# Reading a Nanobody Interface on a Helical, Arginine-Rich Surface

## The target surface

The surface covered by the binder in these notes lay on an arylsulfate sulfotransferase-like protein from Alphaproteobacteria, whose sequence may be only one domain of the full protein. The patch combined the faces of helical stretches with a short, arginine-rich tail at the end of the chain.

Target sequence: MSLVKRSLTLKGHRTSLALEPEFWQVLDETARSRKASLASVVDAIDGERPPEQALSSAVRVWVIRTLRRAART

The binder was a nanobody. Its residues are numbered sequentially along the chain, not by an antibody scheme.

Starting nanobody: QVQLVESGGGLVQAGGSLRLSCAASGSTFPILRMGWYRQAPGKQRELVAAINIFGSIKYADSVKGRFTLSRDNAKNTVYLQMNSLKPEDTAVYYCNVRTLRDYWGQGTQVTVSS

Here is the predicted structure of the unmutated complex.
Amino acid sequence: MSLVKRSLTLKGHRTSLALEPEFWQVLDETARSRKASLASVVDAIDGERPPEQALSSAVRVWVIRTLRRAART
Amino acid sequence: QVQLVESGGGLVQAGGSLRLSCAASGSTFPILRMGWYRQAPGKQRELVAAINIFGSIKYADSVKGRFTLSRDNAKNTVYLQMNSLKPEDTAVYYCNVRTLRDYWGQGTQVTVSS
């Protein structure tokens, strides 16, 4: 399946991020449940990642960790 | 958004059984965890049993071996079979359904008499 690209403004800079639709679904649902913008959710992930890690990689890892935590019994 | 329908509570003598059910509807995001919590008067709400999207089940120590949680994925419904009931199981039982946020039922009273 192809990547879906979205443009976001992060810290005043326009950034393009391409992810598979399943990752966008989790990010959109996170934004909804926090009553926050998509950009603010991604900005928080961007701010926590190591400098050498690509933003797309940081987002995908964050999604997996978030789903695992939410599913924990 | 997510609607929960709980049923099955009531009054039962010690040693008896009850079966609770909770059906979830209206979710457009996957349900990651479903289960039951309970709250007795003067106590904090506590986990009774929960099942996650991977099928892993956790039980409170106080109910292990007596209560059985099961799920019908086609109906988005979870069942709690409660056997060998004790007076200390008396509480309001709340269904919990988790997406990336928690949804709670209105609660159903379970009363176990001596």

On the target, the helical part of the patch included Q25, V26, E29, T30 and S33, along with L67, A70 and A71. R72 and T73 formed the tail. In the starting model, binder residue F29 in CDR1 packed on the first helical stretch, and L100 in CDR3 packed nearby on E29 and T30. At the other end, binder residues L32, R33, A50, N52, K58 and R98 gathered around A70 to T73. N52 and R98 made side-chain hydrogen bonds to the target's backbone, at A71 and A70 respectively.

Structures and binding effects alike are inferred here by computation; none was observed in an experiment. Each step below was compared with the reference, meaning the best-ranked design up to that point.

## The CDR1 aromatic and the CDR3 tip

The first step was a single mutation in CDR1, F29L. In the reference, F29 packed on target residues Q25, V26 and E29. The mutant ranked worse, so F29 was kept. L29 still packed on the same three residues, and binder residues L32 and L100 gained contacts with L67 and V26. However, R33 lost its hydrogen bond to the backbone of R72, and A50 lost its packing on T73. Leucine also lacks the broad aromatic ring of phenylalanine, which may have weakened the packing even where contact persisted.

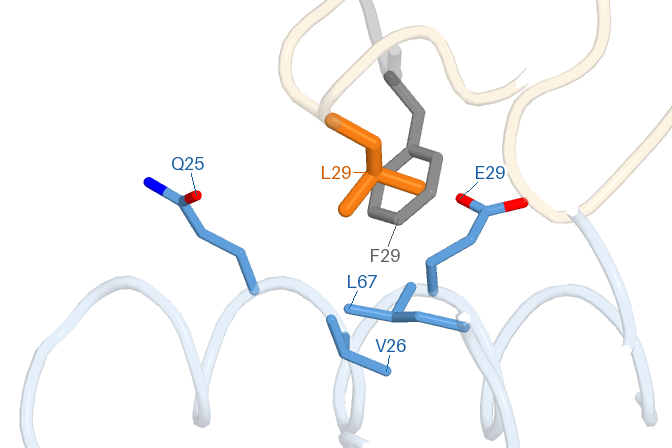
F29L near target residues Q25, V26, E29 and L67, with the old side chain in gray, the new one in orange and the target in blue. Here and below, any dashes link polar atoms that lie close in one sampled model; the text follows the consensus of the predictions, so the two can differ.

The second step paired S56R in CDR2 with L100K in CDR3. S56 made only marginal contact with T73, whereas L100 packed on E29 and T30. The double mutant was expected to be a much weaker binder, and the reference stood. The model gave no dependable placement for either new side chain. Replacing nonpolar L100 with a charged residue plausibly contributed, but the two mutations were not separated.

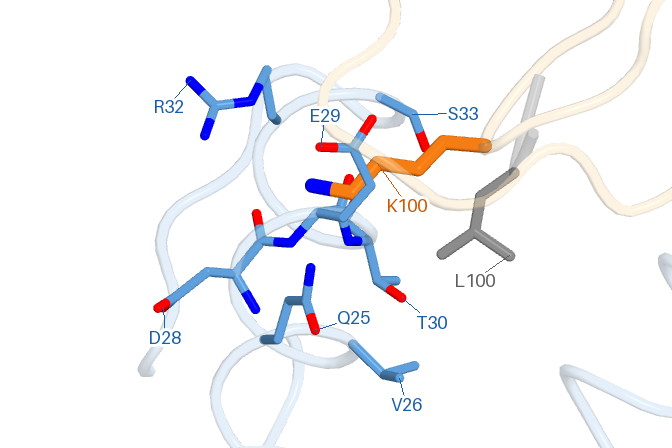
L100K laid onto the earlier design's pose, near target residues including V26, E29, T30 and S33.

## Around the target's tail

Next came R33K in CDR1 together with A50M in CDR2. R33 hydrogen-bonded to the backbone of R72 and packed on T73, which A50 also touched. Predicted binding was greatly reduced, and neither mutation was carried forward. Neither new side chain could be placed with confidence. Methionine is much larger than alanine, so crowding is one possible cause, though R33K may have done as much harm.

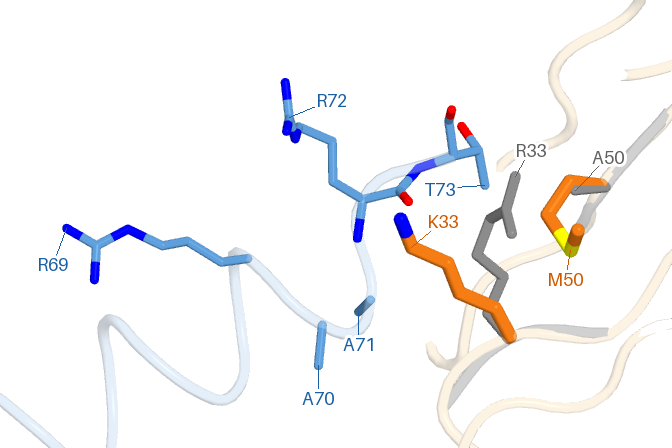
R33K and A50M laid onto the earlier design's pose, near target residues R69 to T73.

The following step joined F29L to R33E, both in CDR1. It touched both ends of the patch: F29 packed on Q25, V26 and E29, while R33 bonded to the R72 backbone and packed on T73. The modeled interface deteriorated badly, leaving the reference unchanged. Positions for L29 and E33 remained uncertain. F29L alone had given a milder loss, so the reversal of charge at position 33 may have added to the damage.

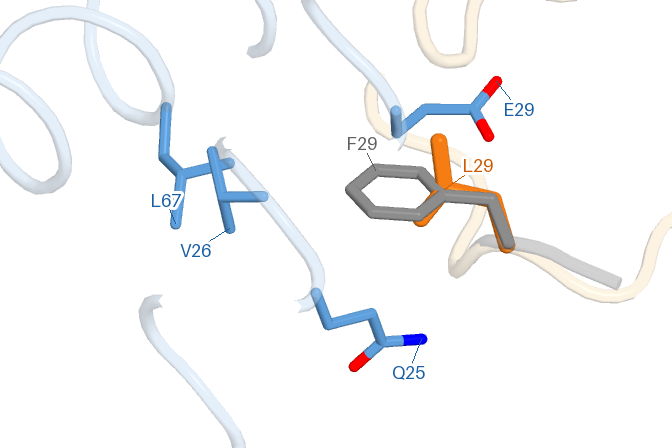
F29L from the double mutant, laid onto the earlier design's pose near target residues Q25, V26, E29 and L67.

R33F then tested position 33 on its own. The arginine being replaced was the one bonded to the R72 backbone and packed on T73. This mutant ranked far worse, and R33 stayed. F33 had no reliably modeled contacts. A large, stiff aromatic ring may simply have suited this spot poorly.

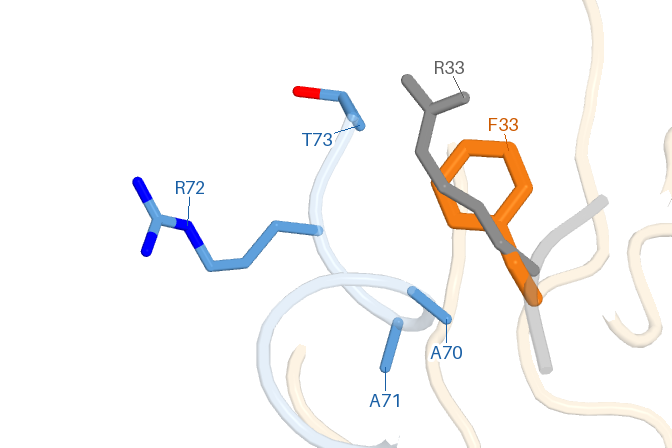
R33F near target residues A70, A71, R72 and T73.

The next pair was P30A in CDR1 and K58N in CDR2. P30 only grazed Q25, while K58 packed on T73. The change was predicted to diminish binding strongly, so both original residues remained. Neither replacement had a trustworthy placement. Asparagine is shorter than lysine and may have reached T73 less well, but the loss cannot be assigned to one mutation.

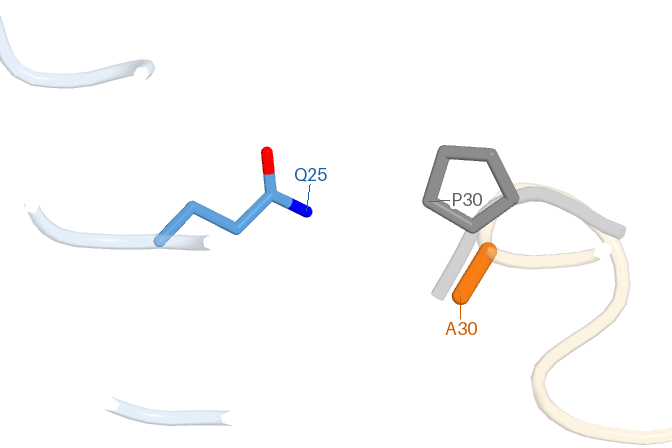
P30A laid onto the earlier design's pose, near target residue Q25.

## CDR2 and its neighbors

I53M was a single mutation in CDR2, at a position where isoleucine had slight contact with A71. The mutant was expected to be a weaker binder, and I53 was retained. M53 showed no steady contact with the target. Methionine is more flexible than branched isoleucine, which may have made even a small contact harder to hold.

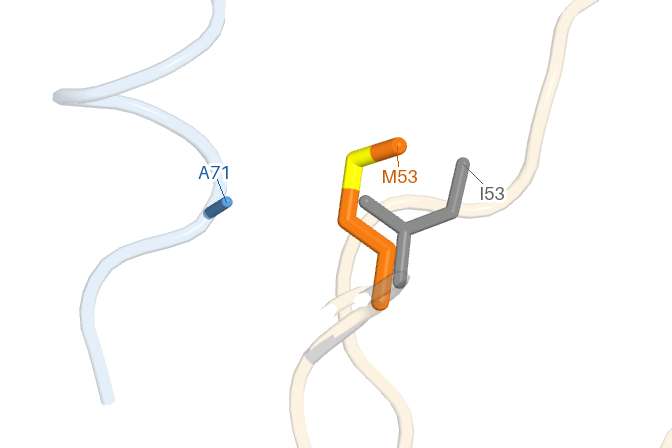
I53M near target residue A71.

T28S in CDR1 and L100F in CDR3 came together in the next step. T28 lightly touched Q25; L100 packed on E29 and T30. Predicted binding was reduced by a large margin, and the reference did not change. The model left both new side chains unresolved. Phenylalanine is bulkier than leucine and may have fitted badly at the CDR3 tip, although T28S could have contributed.

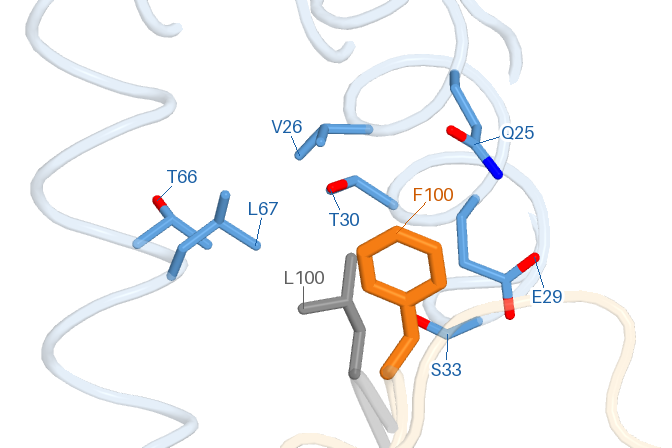
L100F laid onto the earlier design's pose, near target residues including Q25, V26, E29, T30 and L67.

At position 50, the mutation A50T replaced the small CDR2 residue that packed on T73. The result ranked worse, and alanine was kept. No confident contact could be assigned to T50. Threonine is both larger and more polar than alanine, and either difference might have disturbed a close contact.

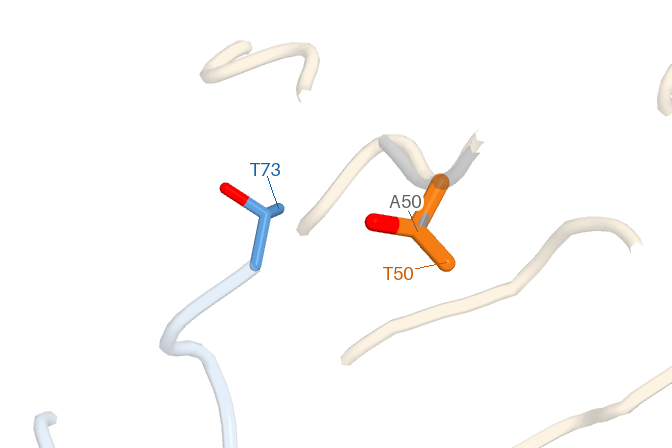
A50T laid onto the earlier design's pose, near target residue T73.

The next step combined R33Y in CDR1 with F54H in CDR2. R33 still supplied the hydrogen bond to the R72 backbone and packing on T73, while F54 had slight contact with A71. The modeled interface deteriorated sharply, so neither mutation was adopted. The placements of Y33 and H54 were both unclear. Tyrosine shares the bulky ring of phenylalanine, which had fared badly at position 33, but the effect of F54H was not isolated.

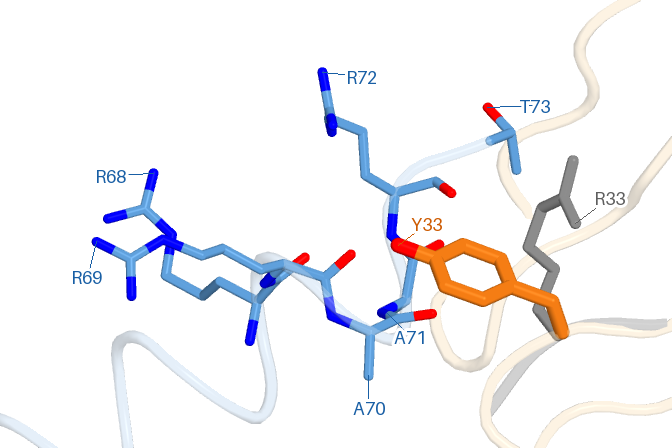
R33Y laid onto the earlier design's pose, near target residues R68 to T73.

## Position 33 and the base of CDR3

R33L in CDR1 was then paired with R101Q in CDR3. R33 had the same two contacts as before, at R72 and T73; R101 made only marginal contact with target residue S33. The double mutant ranked better and became the new reference, carrying both L33 and Q101. L33 kept the packing on T73 but gave up the hydrogen bond to R72, and Q101 now packed on S33. A50 no longer packed on T73. Removing two positive charges from a binder facing an arginine-rich surface may have eased repulsion, although the share owed to each mutation is unknown.

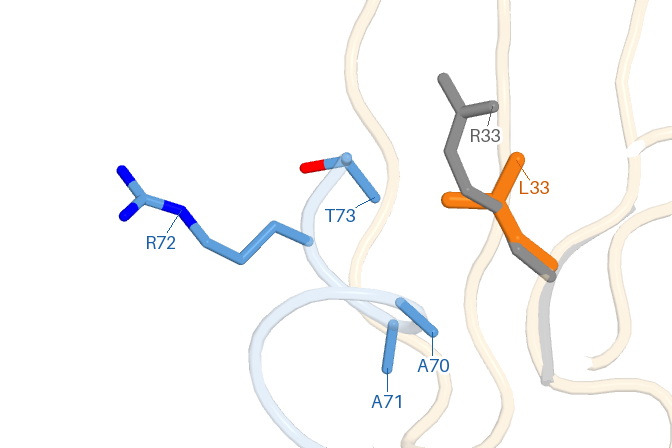
R33L near target residues A70, A71, R72 and T73.

Position 33 was changed again by L33Y, this time against the new reference. L33 packed on T73. Predicted binding was greatly reduced, and leucine stayed. Y33 lacked a dependable modeled placement. As with the earlier R33F, a large aromatic ring seemed a poor match for this part of the tail.

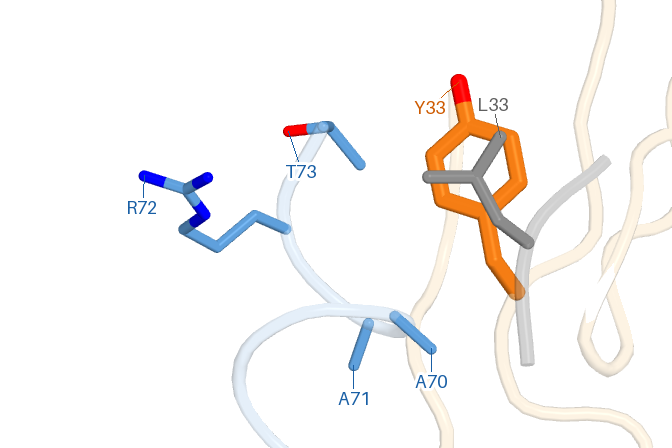
L33Y near target residues A70, A71, R72 and T73.

The step after that joined F29L in CDR1 to F54A in CDR2. In the new reference, F29 packed on L67 as well as Q25, V26 and E29; F54 still only skimmed A71. The double mutant was expected to be a far weaker binder and was not carried forward. Neither L29 nor A54 was placed reliably. Both mutations removed an aromatic ring, a plausible source of lost packing, but their effects remained entangled.

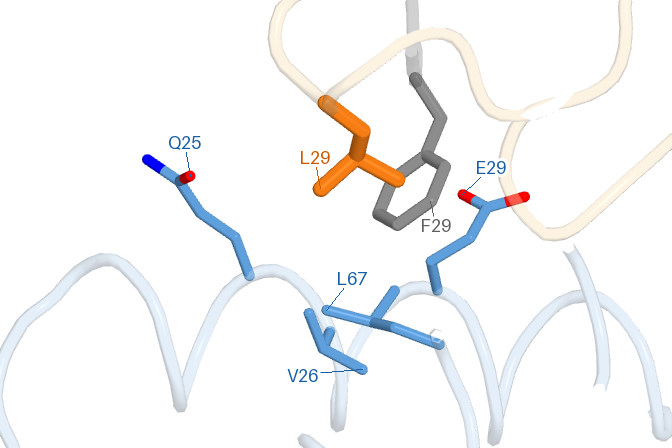
F29L from the double mutant, near target residues Q25, V26, E29 and L67.

## Fine contacts at the edges and tip

T28S returned, now as a single mutation in CDR1. The threonine had slight contact with Q25. The mutant ranked worse, and T28 was kept. S28 lightly touched both Q25 and E29, so the contact list alone did not explain the loss. Serine lacks threonine's methyl group, and that small nonpolar surface may have mattered.

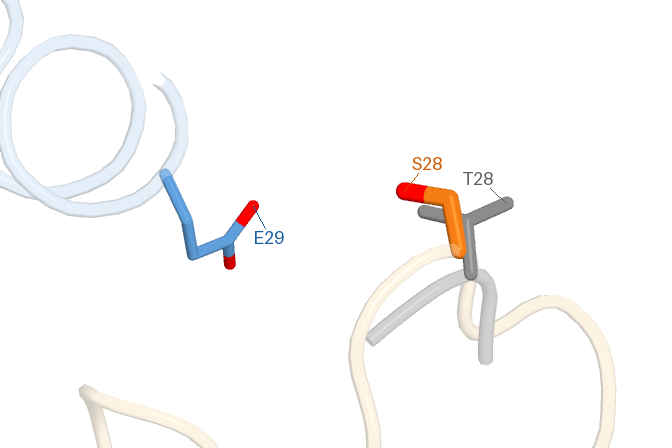
T28S near target residue E29.

L100A isolated the CDR3 tip, where leucine packed on E29 and T30. This change was predicted to diminish binding strongly, and L100 remained in the reference. The model offered no firm contacts for A100. Alanine has much less nonpolar surface than leucine, which probably left the tip underpacked.

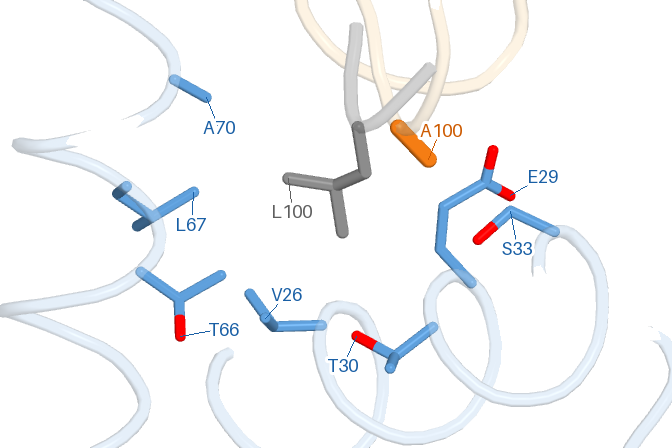
L100A laid onto the earlier design's pose, near target residues including V26, E29, T30, S33 and L67.

S56D was a single mutation in CDR2, at a serine with only marginal contact with T73. Predicted binding was improved, and D56 joined L33 and Q101 in the reference. D56 touched T73 as lightly as S56 had, so direct contacts did not account for the gain. A negative charge near the arginine-rich tail may have helped through longer-range attraction.

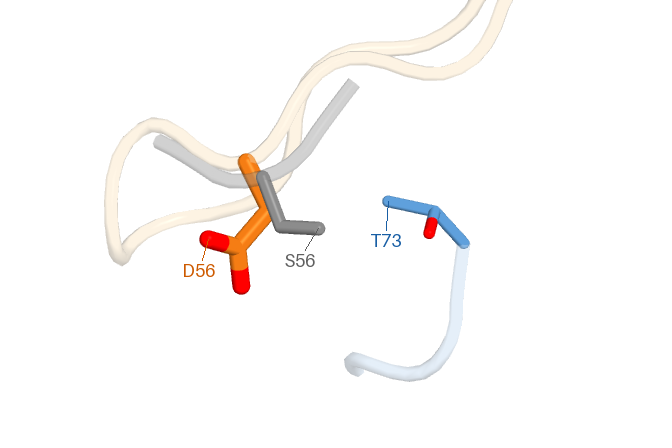
S56D near target residue T73.

F29L was then tested alone against this updated reference, in which F29 packed on Q25, V26, E29 and L67. The mutant ranked far worse, so the aromatic residue stayed. L29 kept three of those contacts but lost L67, which L32 now reached instead. L100 gained V26, while Q101 exchanged its packing on S33 for a hydrogen bond to E29. These gains did not offset the loss in the prediction, perhaps because leucine could not replace the aromatic surface.

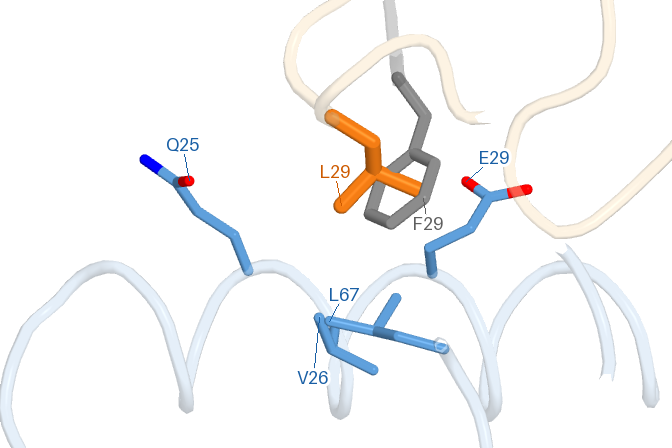
F29L near target residues Q25, V26, E29 and L67, in the reference carrying D56.

The next step paired L32F in CDR1 with D56E in CDR2. L32 packed on A70 and A71, and D56 had its slight contact with T73. The modeled interface deteriorated greatly, and both reference residues were retained. F32 kept its old contacts and added L67, E56 still touched T73 lightly, and R98 gained a hydrogen bond to the R72 backbone. F29, however, lost L67. The contacts do not clearly explain so large a drop, and the pair leaves its source open.

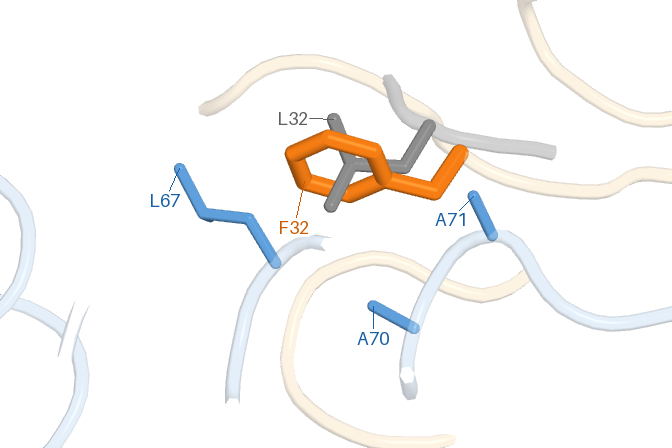
L32F near target residues L67, A70 and A71.

The last step combined F29L with L100M. F29 packed on Q25, V26, E29 and L67, while L100 packed on E29 in the current model. The double mutant was expected to be a much weaker binder, and the reference stood. Neither L29 nor M100 had a trustworthy placement. F29L alone had already caused a large loss in this background, so this step says little about methionine at position 100.

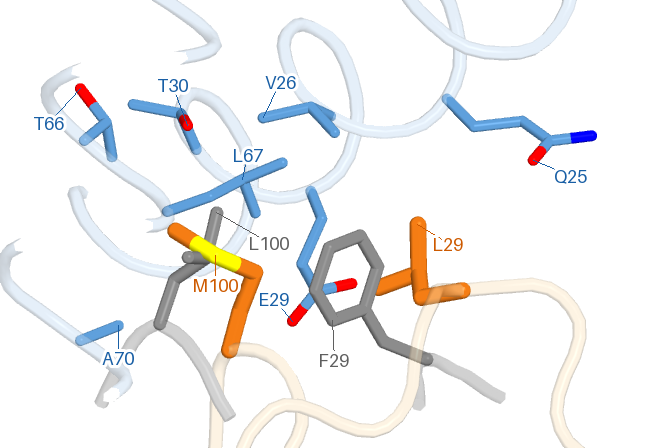
F29L and L100M near target residues including Q25, V26, E29, T30 and L67.

## The assembled interface

The best-ranked design carried R33L, S56D and R101Q. It was predicted to be a much stronger binder than the starting nanobody, with moderate confidence in the modeled interface.

Final nanobody: QVQLVESGGGLVQAGGSLRLSCAASGSTFPILLMGWYRQAPGKQRELVAAINIFGDIKYADSVKGRFTLSRDNAKNTVYLQMNSLKPEDTAVYYCNVRTLQDYWGQGTQVTVSS

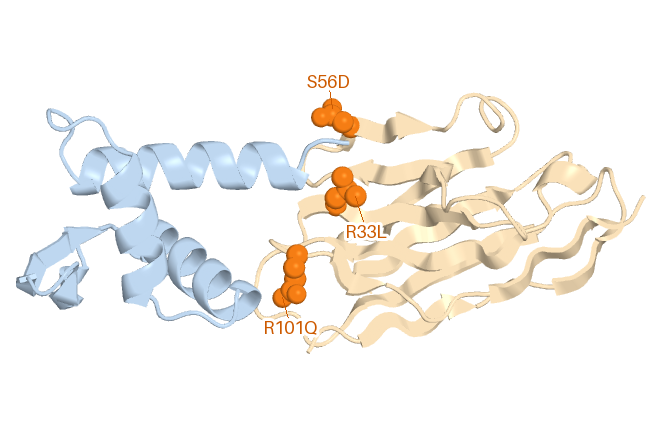
The whole final complex, with the target in pale blue, the binder in pale orange and the side chains that differ from the start as orange spheres.

## What this target wants from a binder

The predictions favored an aromatic residue at position 29, facing Q25, V26, E29 and L67. F29L ranked lower whenever it was tried, including twice alone, even when most contacts survived. At position 100, they favored a medium-sized nonpolar side chain. Alanine was clearly too little; lysine, phenylalanine and methionine also accompanied large losses, but always with a second mutation.

Beside T73, position 33 appeared to suit compact, nonpolar leucine. Phenylalanine and tyrosine each fared badly there alone, so large rings are best avoided. Lysine and glutamate were tested only in pairs, and leucine's own benefit was never separated from that of glutamine at position 101.

Aspartate was favored at position 56, plausibly for its charge. That lesson does not extend safely to glutamate, which was tested only alongside L32F. Arginine there also came with a partner, so its poor showing is only suggestive.

Smaller contacts mattered too: the predictions favored keeping T28, A50 and I53 over the single replacements tried. Evidence at P30, L32, F54 and K58 came only from pairs. N52 and R98, with their hydrogen bonds to the backbone of A71 and A70, were never mutated; keeping them is sensible, but their importance was not tested.